A protein surface rich in lysine, arginine and serine is difficult to bind. It offers little hydrophobic area, and each polar group that a binder buries must be compensated for the water it loses. The site considered here, on the BRCT domain of DNA ligase from Thermus thermophilus, is a surface of this kind.

Target sequence: KGGEALKGLTFVITGELSRPREEVKALLRRLGAKVTDSVSRKTSYLVVGENPGSKLEKARALGVPTLTEEELYRLLEARTGKKAEELV

Starting minibinder, 93 residues: SEPTYSEAEIEAAIDAGVARAEAILKNGGKEAEKEAEGVVVSPDKQEEIEIIAEDFVETGDSSVVRDALRESDNSKFLLYIKYFIKVVARLKQ

The two are predicted to dock like this:
């Protein structure tokens, strides 16, 4: 159930998050998402941390929605029914 | 040890690989898929390259694959180019 909450979604992370990005990547994959390093038209969301590089501009050019780290956790709570603290 | 390439060598290889992939879009990829047999790329990188190849085949726009290759591991980008061509060829069969 929780392992399918993000099925069909592809995420890219850019910039520095409050948690190690490898932990966030693992969480997203555990919930069924794909996580890639490159932004494409197939990317569902770009997660934007501190000091994002050129990926933010690429996402805007391709029409890829962005999420802050907080918005990411709200999305995860909505899709799983669990608080973010329980997911990490 | 693994080879390291100059910026010029990287750009030349990317240009050649993209040109090969563009030719596949026009002419089909049966022979090119065979040439890429045996390429070994990690499962996570295979997944990323497949997504990028689908975007390229659907749009004809090489900007995403060029950016991805420029950002990739210098020691492995030639393997990634070969795998990208293999996937483009497979998608165009």
């Amino acid at each position: 159930k929780g392992g399918e909450a993000l099925k069909g979604l592809t995420f890219v992370i850019t910039g520095e998050l409050s948690r190690p990005r490898e932990e966030v990547k693992a969480l997203l994959r555990r919930l069924g998402a794909k996580v890639t390093d490159s932004v494409s038209r197939k990317t569902s969301y770009l997660v934007v941390g501190e000091n994002p590089g050129s990926k933010l501009e690429k996402a805007r050019a391709l029409g890829v929605p962005t999420l802050t780290e907080e918005e990411l956790y709200r999305l995860l709570e909505a899709r799983t029914g669990k608080k973010a603290e329980e997911l990490v | 040890s693994e080879p390291t390439y100059s910026e010029a060598e990287i750009e030349a290889a990317i240009d050649a690989g993209v040109a090969r992939a563009e030719a596949i879009l026009k002419n089909g990829g049966k022979e090119a898929e065979k040439e890429a047999e045996g390429v070994v790329v990690s499962p996570d990188k295979q997944e990323e390259i497949e997504i990028i190849a689908e975007d390229f085949v659907e749009t004809g726009d090489s900007s995403v694959v060029r950016d991805a290759l420029r950002e990739s591991d210098n020691s492995k980008f030639l393997l990634y180019i070969k795998y990208f061509i293999k996937v483009v060829a497979r998608l165009k069969q």

All structures and effects on binding described here are computational predictions rather than measurements.

The target presents a strand bearing K34 and T36, a loop running from D37 to K42, and a helix bearing K58. The binder meets them with helices 3 and 4 and the connecting loop. Each candidate is made from, and compared with, the current lead, which at first is the starting design.

## Candidate 1: E58D

Binder E58, on helix 3, forms a salt bridge with target K42. The E58D form is predicted to grip the target slightly more tightly and becomes the current lead. Aspartate keeps the bridge, and binder D55 now rests against target S40. The shorter side chain may let the helix settle a little differently.

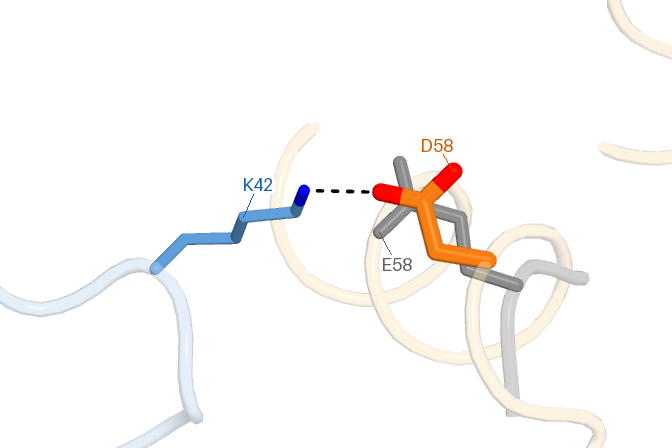
E58D beside target K42, with the old side chain gray, the new one orange and the target residue blue. Dashes in these pictures mark polar contacts in a single prediction; the text counts only contacts that most of the models share.

## Candidate 2: A68H

Binder A68, on helix 4, only grazes target S38. Taken on its own, A68H appears to favor predicted binding slightly, and it is carried forward. Histidine hydrogen-bonds to S38, while binder D55 gains a hydrogen bond to the backbone of target R41. A polar partner for the serine plausibly accounts for the small gain.

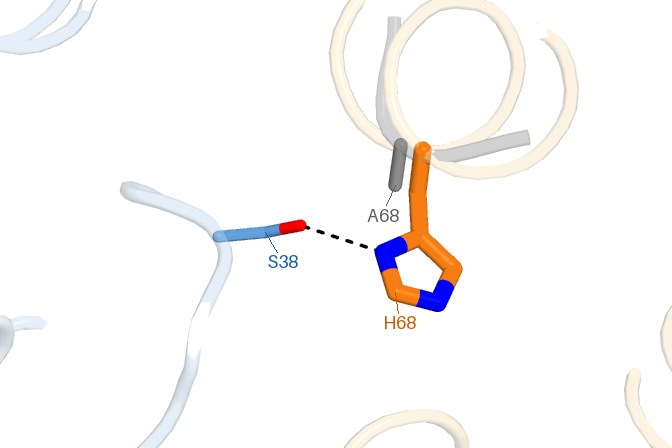
A68H beside target S38.

## Candidate 3: D58E

D58E restores glutamate where the binder's aspartate pairs with target K42. Computed binding after this substitution is on par with that of the current lead, so D58 stays. Either acid reaches the lysine, which suggests that the earlier advantage of aspartate is marginal.

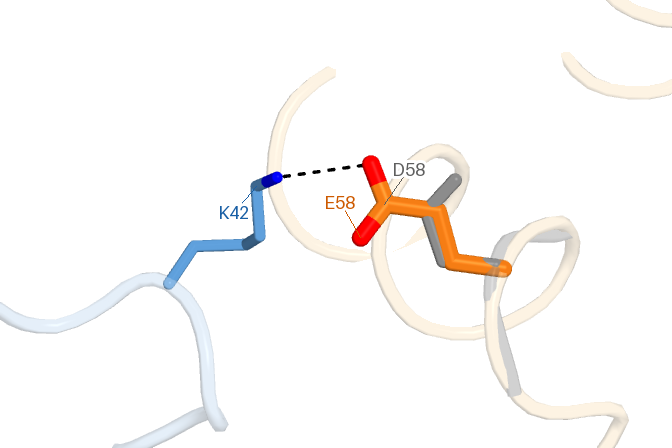
D58E beside target K42.

## Candidate 4: D61Q

Binder D61, in the connecting loop, lies against target R41 and forms a salt bridge with it. The D61Q form is predicted to grip the target far less tightly and is set aside. No reliable bound arrangement emerges. Glutamine is longer and uncharged, so the likely cause is the loss of a well-placed carboxylate beside the arginine.

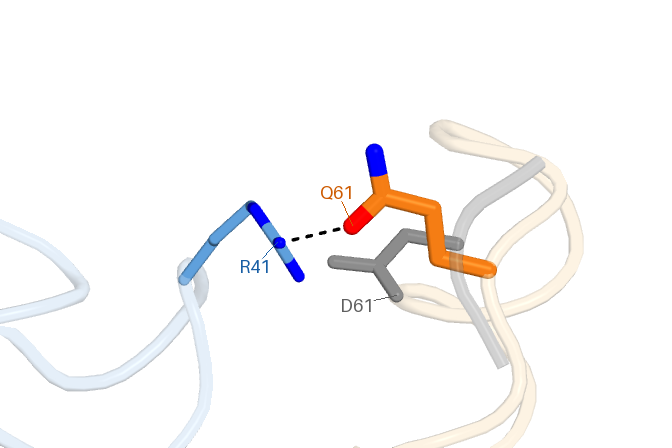
D61Q with target R41.

## Candidate 5: K26E

Binder K26, on helix 1, has no persistent contact with the target. In isolation, the charge reversal K26E appears to disfavor modelled binding and is not kept. E26 also lacks a steady partner, yet the interface shifts. Binder D44 and E71 gain salt bridges to target R29 and K58, respectively, and binder I51 meets target T36. Meanwhile binder D61 loses its packing against target R41, and binder D67 its bridge to target K58. The contacts do not explain how position 26 produces these changes.

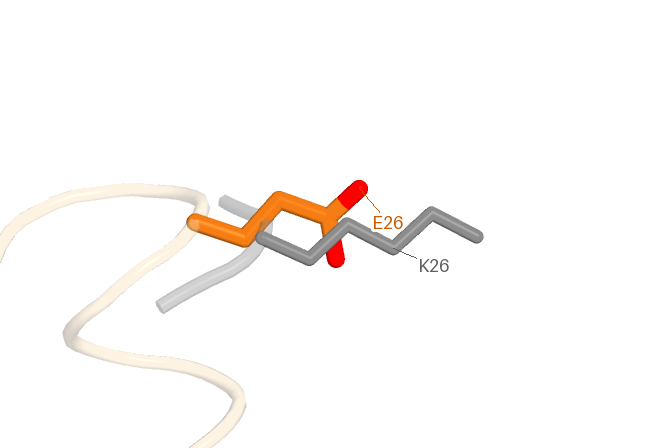
K26E, with no target residue near enough to draw.

## Candidate 6: H68L

H68L replaces the binder histidine that hydrogen-bonds to target S38. Predicted binding is worse than that of the current lead, which retains H68. Leucine merely brushes the serine. Binder E48 loses its packing and backbone hydrogen bond with target D37, binder D55 shifts its packing from target S40 to K42, and binder E71 pairs with target K58. A bulky side chain unable to hydrogen-bond probably suits this polar loop poorly.

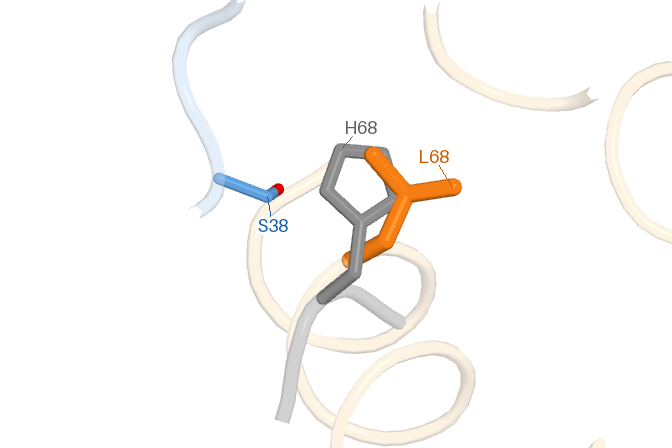
H68L beside target S38.

## Candidate 7: A21L, H68A and L78F

Binder A21, on helix 1, and L78, on helix 5, make no lasting target contact, whereas H68 hydrogen-bonds to target S38. The form carrying A21L, H68A and L78F is predicted to grip the target far more tightly and becomes the current lead.

L21 and F78 remain outside the interface, and A68 again only grazes S38. Binder E71 now hydrogen-bonds to that serine, and binder D55 adds packing against target K42. The larger hydrophobic residues may improve the binder's internal packing and so position its interface helices, but no single substitution can be credited.

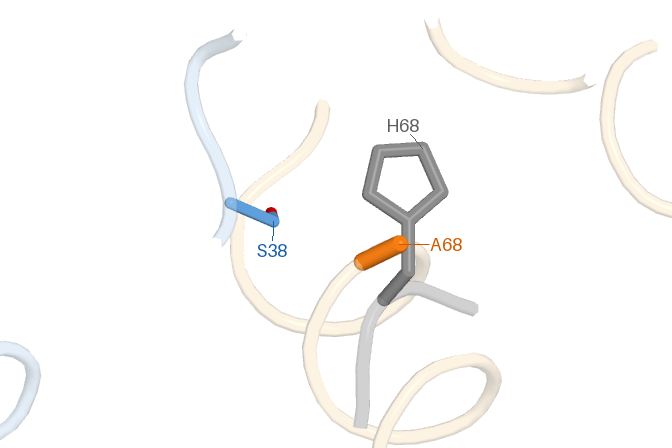
H68A beside target S38.

## Candidate 8: E48N, D58Q and S63E

Binder E48, on helix 3, lies against target T36 and D37, close to the latter's negative charge. It hydrogen-bonds to the backbone of target D37 and S38 and to the S38 side chain. Binder D58 pairs with target K42, and binder S63, on helix 4, hydrogen-bonds to target K58. Taken together, E48N, D58Q and S63E appear to disfavor computed binding and are dropped.

N48 preserves the hydrogen bonds and Q58 forms one with K42, but E63 finds no steady partner. Among other shifts, binder K45 gains a salt bridge to target D37, while binder I51, D55 and T59 lose packing against target K34, K42 and R41, respectively. Any relief of repulsion near D37 seems too small to offset the losses.

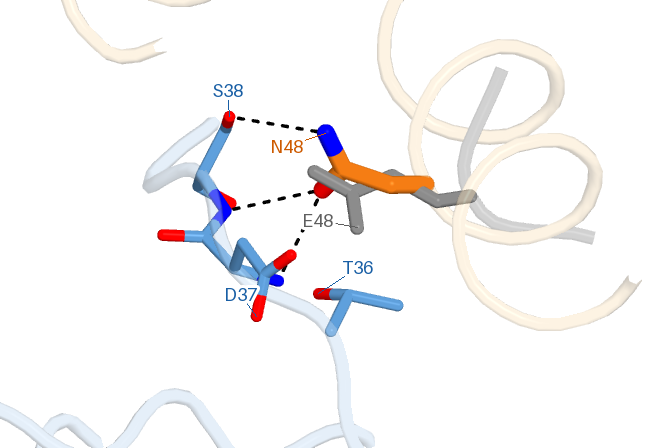
E48N with target T36, D37 and S38.

## Candidate 9: E48Y

E48Y places an aromatic ring where the binder's glutamate hydrogen-bonds to target D37 and S38. Expected binding is far worse than that of the current lead, and E48 stays. The binder can no longer be placed with confidence. Tyrosine is probably too large for this spot and cannot reproduce the bonds of a compact carboxylate or amide.

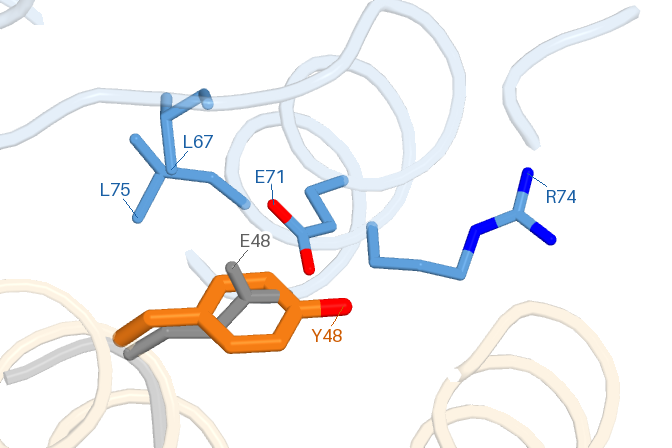
E48Y, with the old binder laid onto the new pose, near target L67, E71, R74 and L75.

## Candidate 10: A68L

In the current lead, binder A68 makes only glancing contact with target S38. The A68L form is predicted to grip the target far less tightly and is discarded. Leucine engages S38 no more than alanine does. Binder E48 now rests on that serine but loses its packing against target T36 and D37 and its hydrogen bond to the D37 backbone. Both leucine candidates thus disturb E48, which suggests that nonpolar bulk here alters how helix 3 sits on the target.

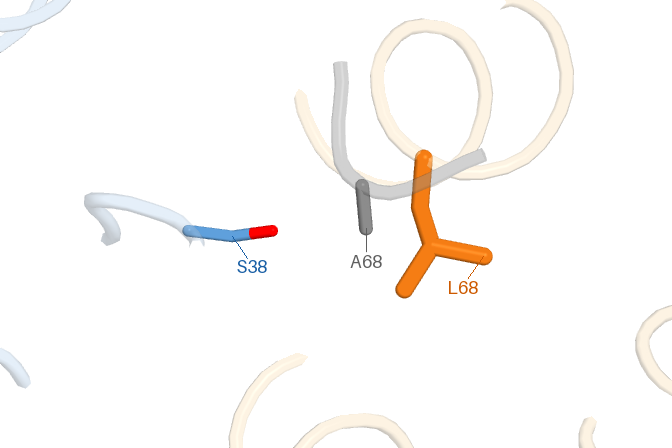
A68L beside target S38.

## Candidate 11: E47W, D67E and A68T

Binder E47, on helix 3, lies against target K34. On helix 4, D67 forms a salt bridge with target K58 and A68 skims target S38. As a group, E47W, D67E and A68T appear to disfavor predicted binding strongly, and none is kept. The bound geometry is too uncertain to assign contacts. A bulky indole, a lengthened acid or a branched residue beside the loop could each be responsible.

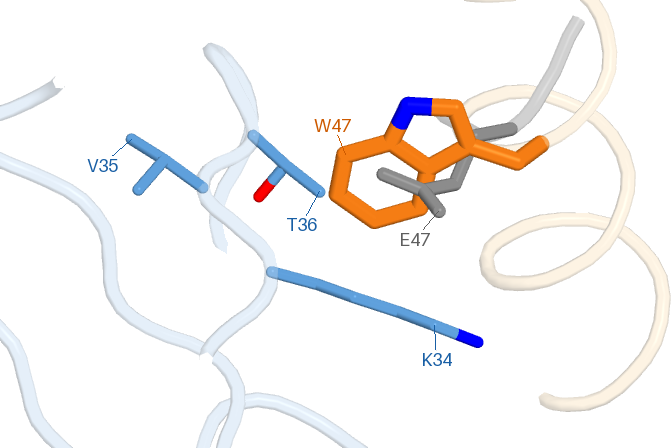
E47W with target K34, V35 and T36.

## Candidate 12: I51L, I52S and D55Q

On binder helix 3, I51 rests against target K34 and K42, and I52 lightly touches target S38, V39 and S40. Binder D55 nestles against target S40, R41 and K42, holding R41 by both a salt bridge and a backbone hydrogen bond. Modelled binding after I51L, I52S and D55Q is far worse than that of the current lead, which stands. No dependable complex results. Neutralizing D55 is a plausible cause, although the loss of the two isoleucines may also contribute.

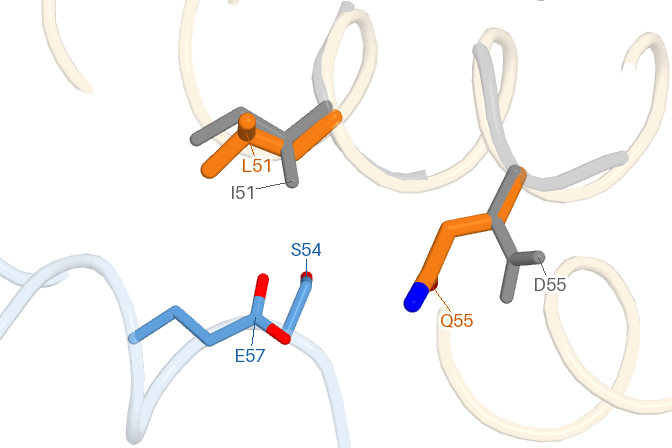
D55Q and I51L, with the old binder laid onto the new pose, near target S54 and E57.

## Candidate 13: A68F, R70K and F78K

Binder A68 scarcely reaches target S38, and binder R70 and F78 have no regular target partner. The form with A68F, R70K and F78K is predicted to grip the target far less tightly and is not retained.

None of the new residues adds a firm contact. Binder K45 pairs with target D37, but binder D55 loses its packing against target S40 and R41 and its bond to the R41 backbone. Phenylalanine may unsettle the interface as leucine seems to, or lysine at position 78 may disrupt the binder's own hydrophobic packing.

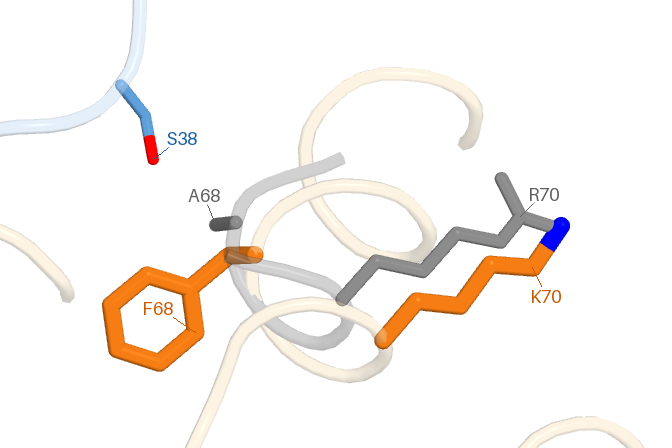
A68F and R70K with target S38.

## Candidate 14: D55Y, D58Q and D67Q

Binder D55, D58 and D67 form salt bridges with target R41, K42 and K58, respectively. In combination, D55Y, D58Q and D67Q appear to disfavor computed binding strongly, leaving the current lead unchanged. The binder has no well-defined position on the target. Removing these acids probably sacrifices much of the charge complementarity, and tyrosine may also crowd the target loop.

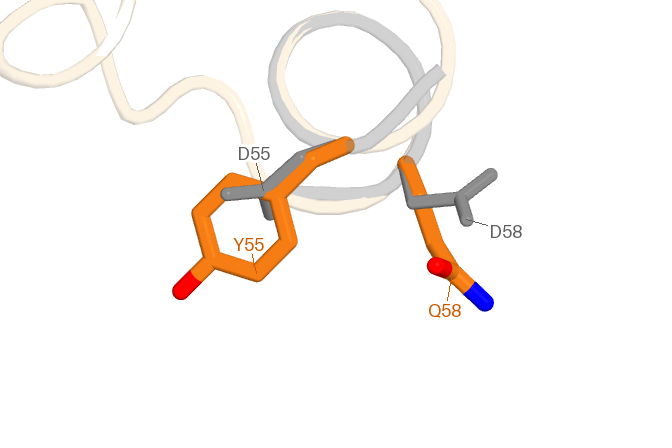
D55Y and D58Q, with the old binder laid onto the new pose and no target residue near enough to draw.

## Candidate 15: E48S, D55W and V64S

Binder E48 bonds to target D37 and S38, binder D55 engages target S40 through K42, and binder V64, on helix 4, leans on S40. Predicted binding after E48S, D55W and V64S is far worse than that of the current lead, and the set is rejected. New contacts cannot be reliably identified. The substitutions presumably weaken the hold on both ends of the target loop and its middle, though their separate effects are unknown.

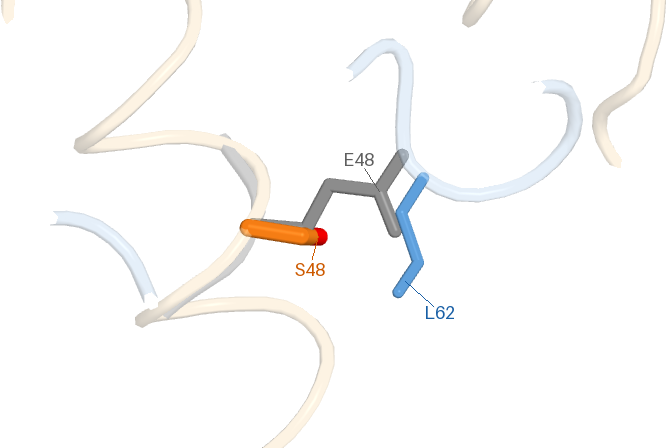
E48S, with the old binder laid onto the new pose, near target L62.

## Candidate 16: D58Q

D58Q neutralizes the binder aspartate that pairs with target K42. This form is predicted to grip the target about as tightly, so the current lead keeps D58. Glutamine replaces the salt bridge with a hydrogen bond. Binder D55 loses its packing against K42, and binder E71 trades its hydrogen bond to target S38 for simple contact. A neutral polar partner seems sufficient here, which points to the accompanying substitutions as the likelier source of the losses in candidates 8 and 14.

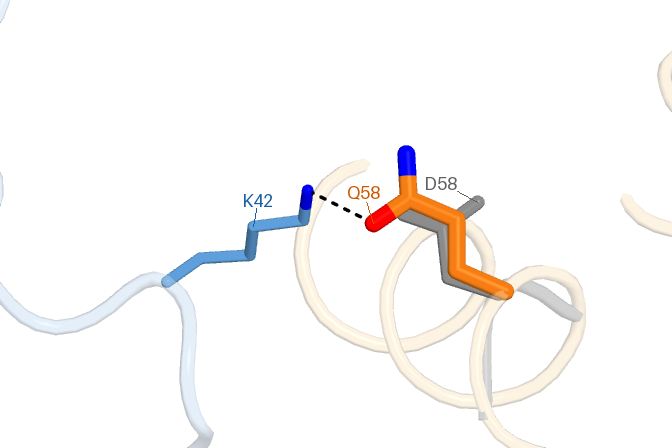
D58Q beside target K42.

## The resulting design

The best design overall is candidate 7, which differs from the start by A21L, E58D and L78F, with position 68 restored to alanine. It is predicted to bind far better than the starting design, and its interface is modelled with confidence.

Final sequence: SEPTYSEAEIEAAIDAGVARLEAILKNGGKEAEKEAEGVVVSPDKQEEIEIIAEDFVDTGDSSVVRDALRESDNSKFFLYIKYFIKVVARLKQ

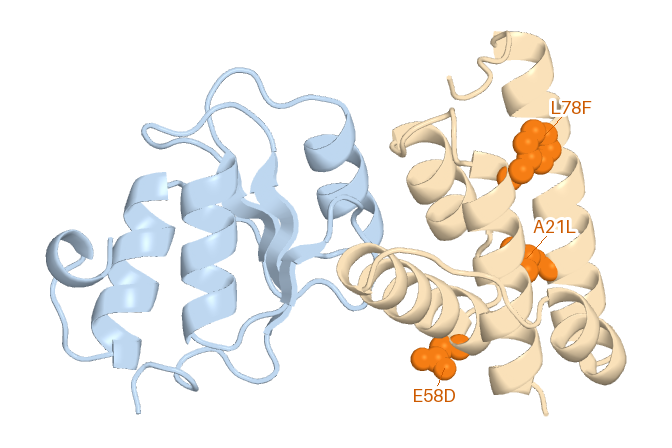
The final complex, with the target pale blue, the binder pale orange and the side chains that differ from the start as orange spheres.

The predictions favor an acidic binder face that holds both ends of the target's D37 to K42 loop. At one end, binder E48 accepts hydrogen bonds from the loop despite a neighboring like charge. At the other, binder D55 and D61 pair with target R41. Single substitutions support the importance of E48 and D61, while the case for D55 rests on its contacts and on combined changes.

Around these residues, binder E47, I51, T59 and V64 supply packing, S63 and D67 engage target K58, and binder E71 bonds to target S38, although none is tested alone. Binder position 58 accepts aspartate, glutamate or glutamine opposite target K42. Position 68 accommodates alanine or a hydrogen-bonding histidine, and the most favored combination has A68 together with hydrophobic L21 and F78 outside the interface. The predictions weigh against bulky nonpolar residues at position 68, aromatic rings at 48 and probably 55, and the removal of negative charge beside target R41.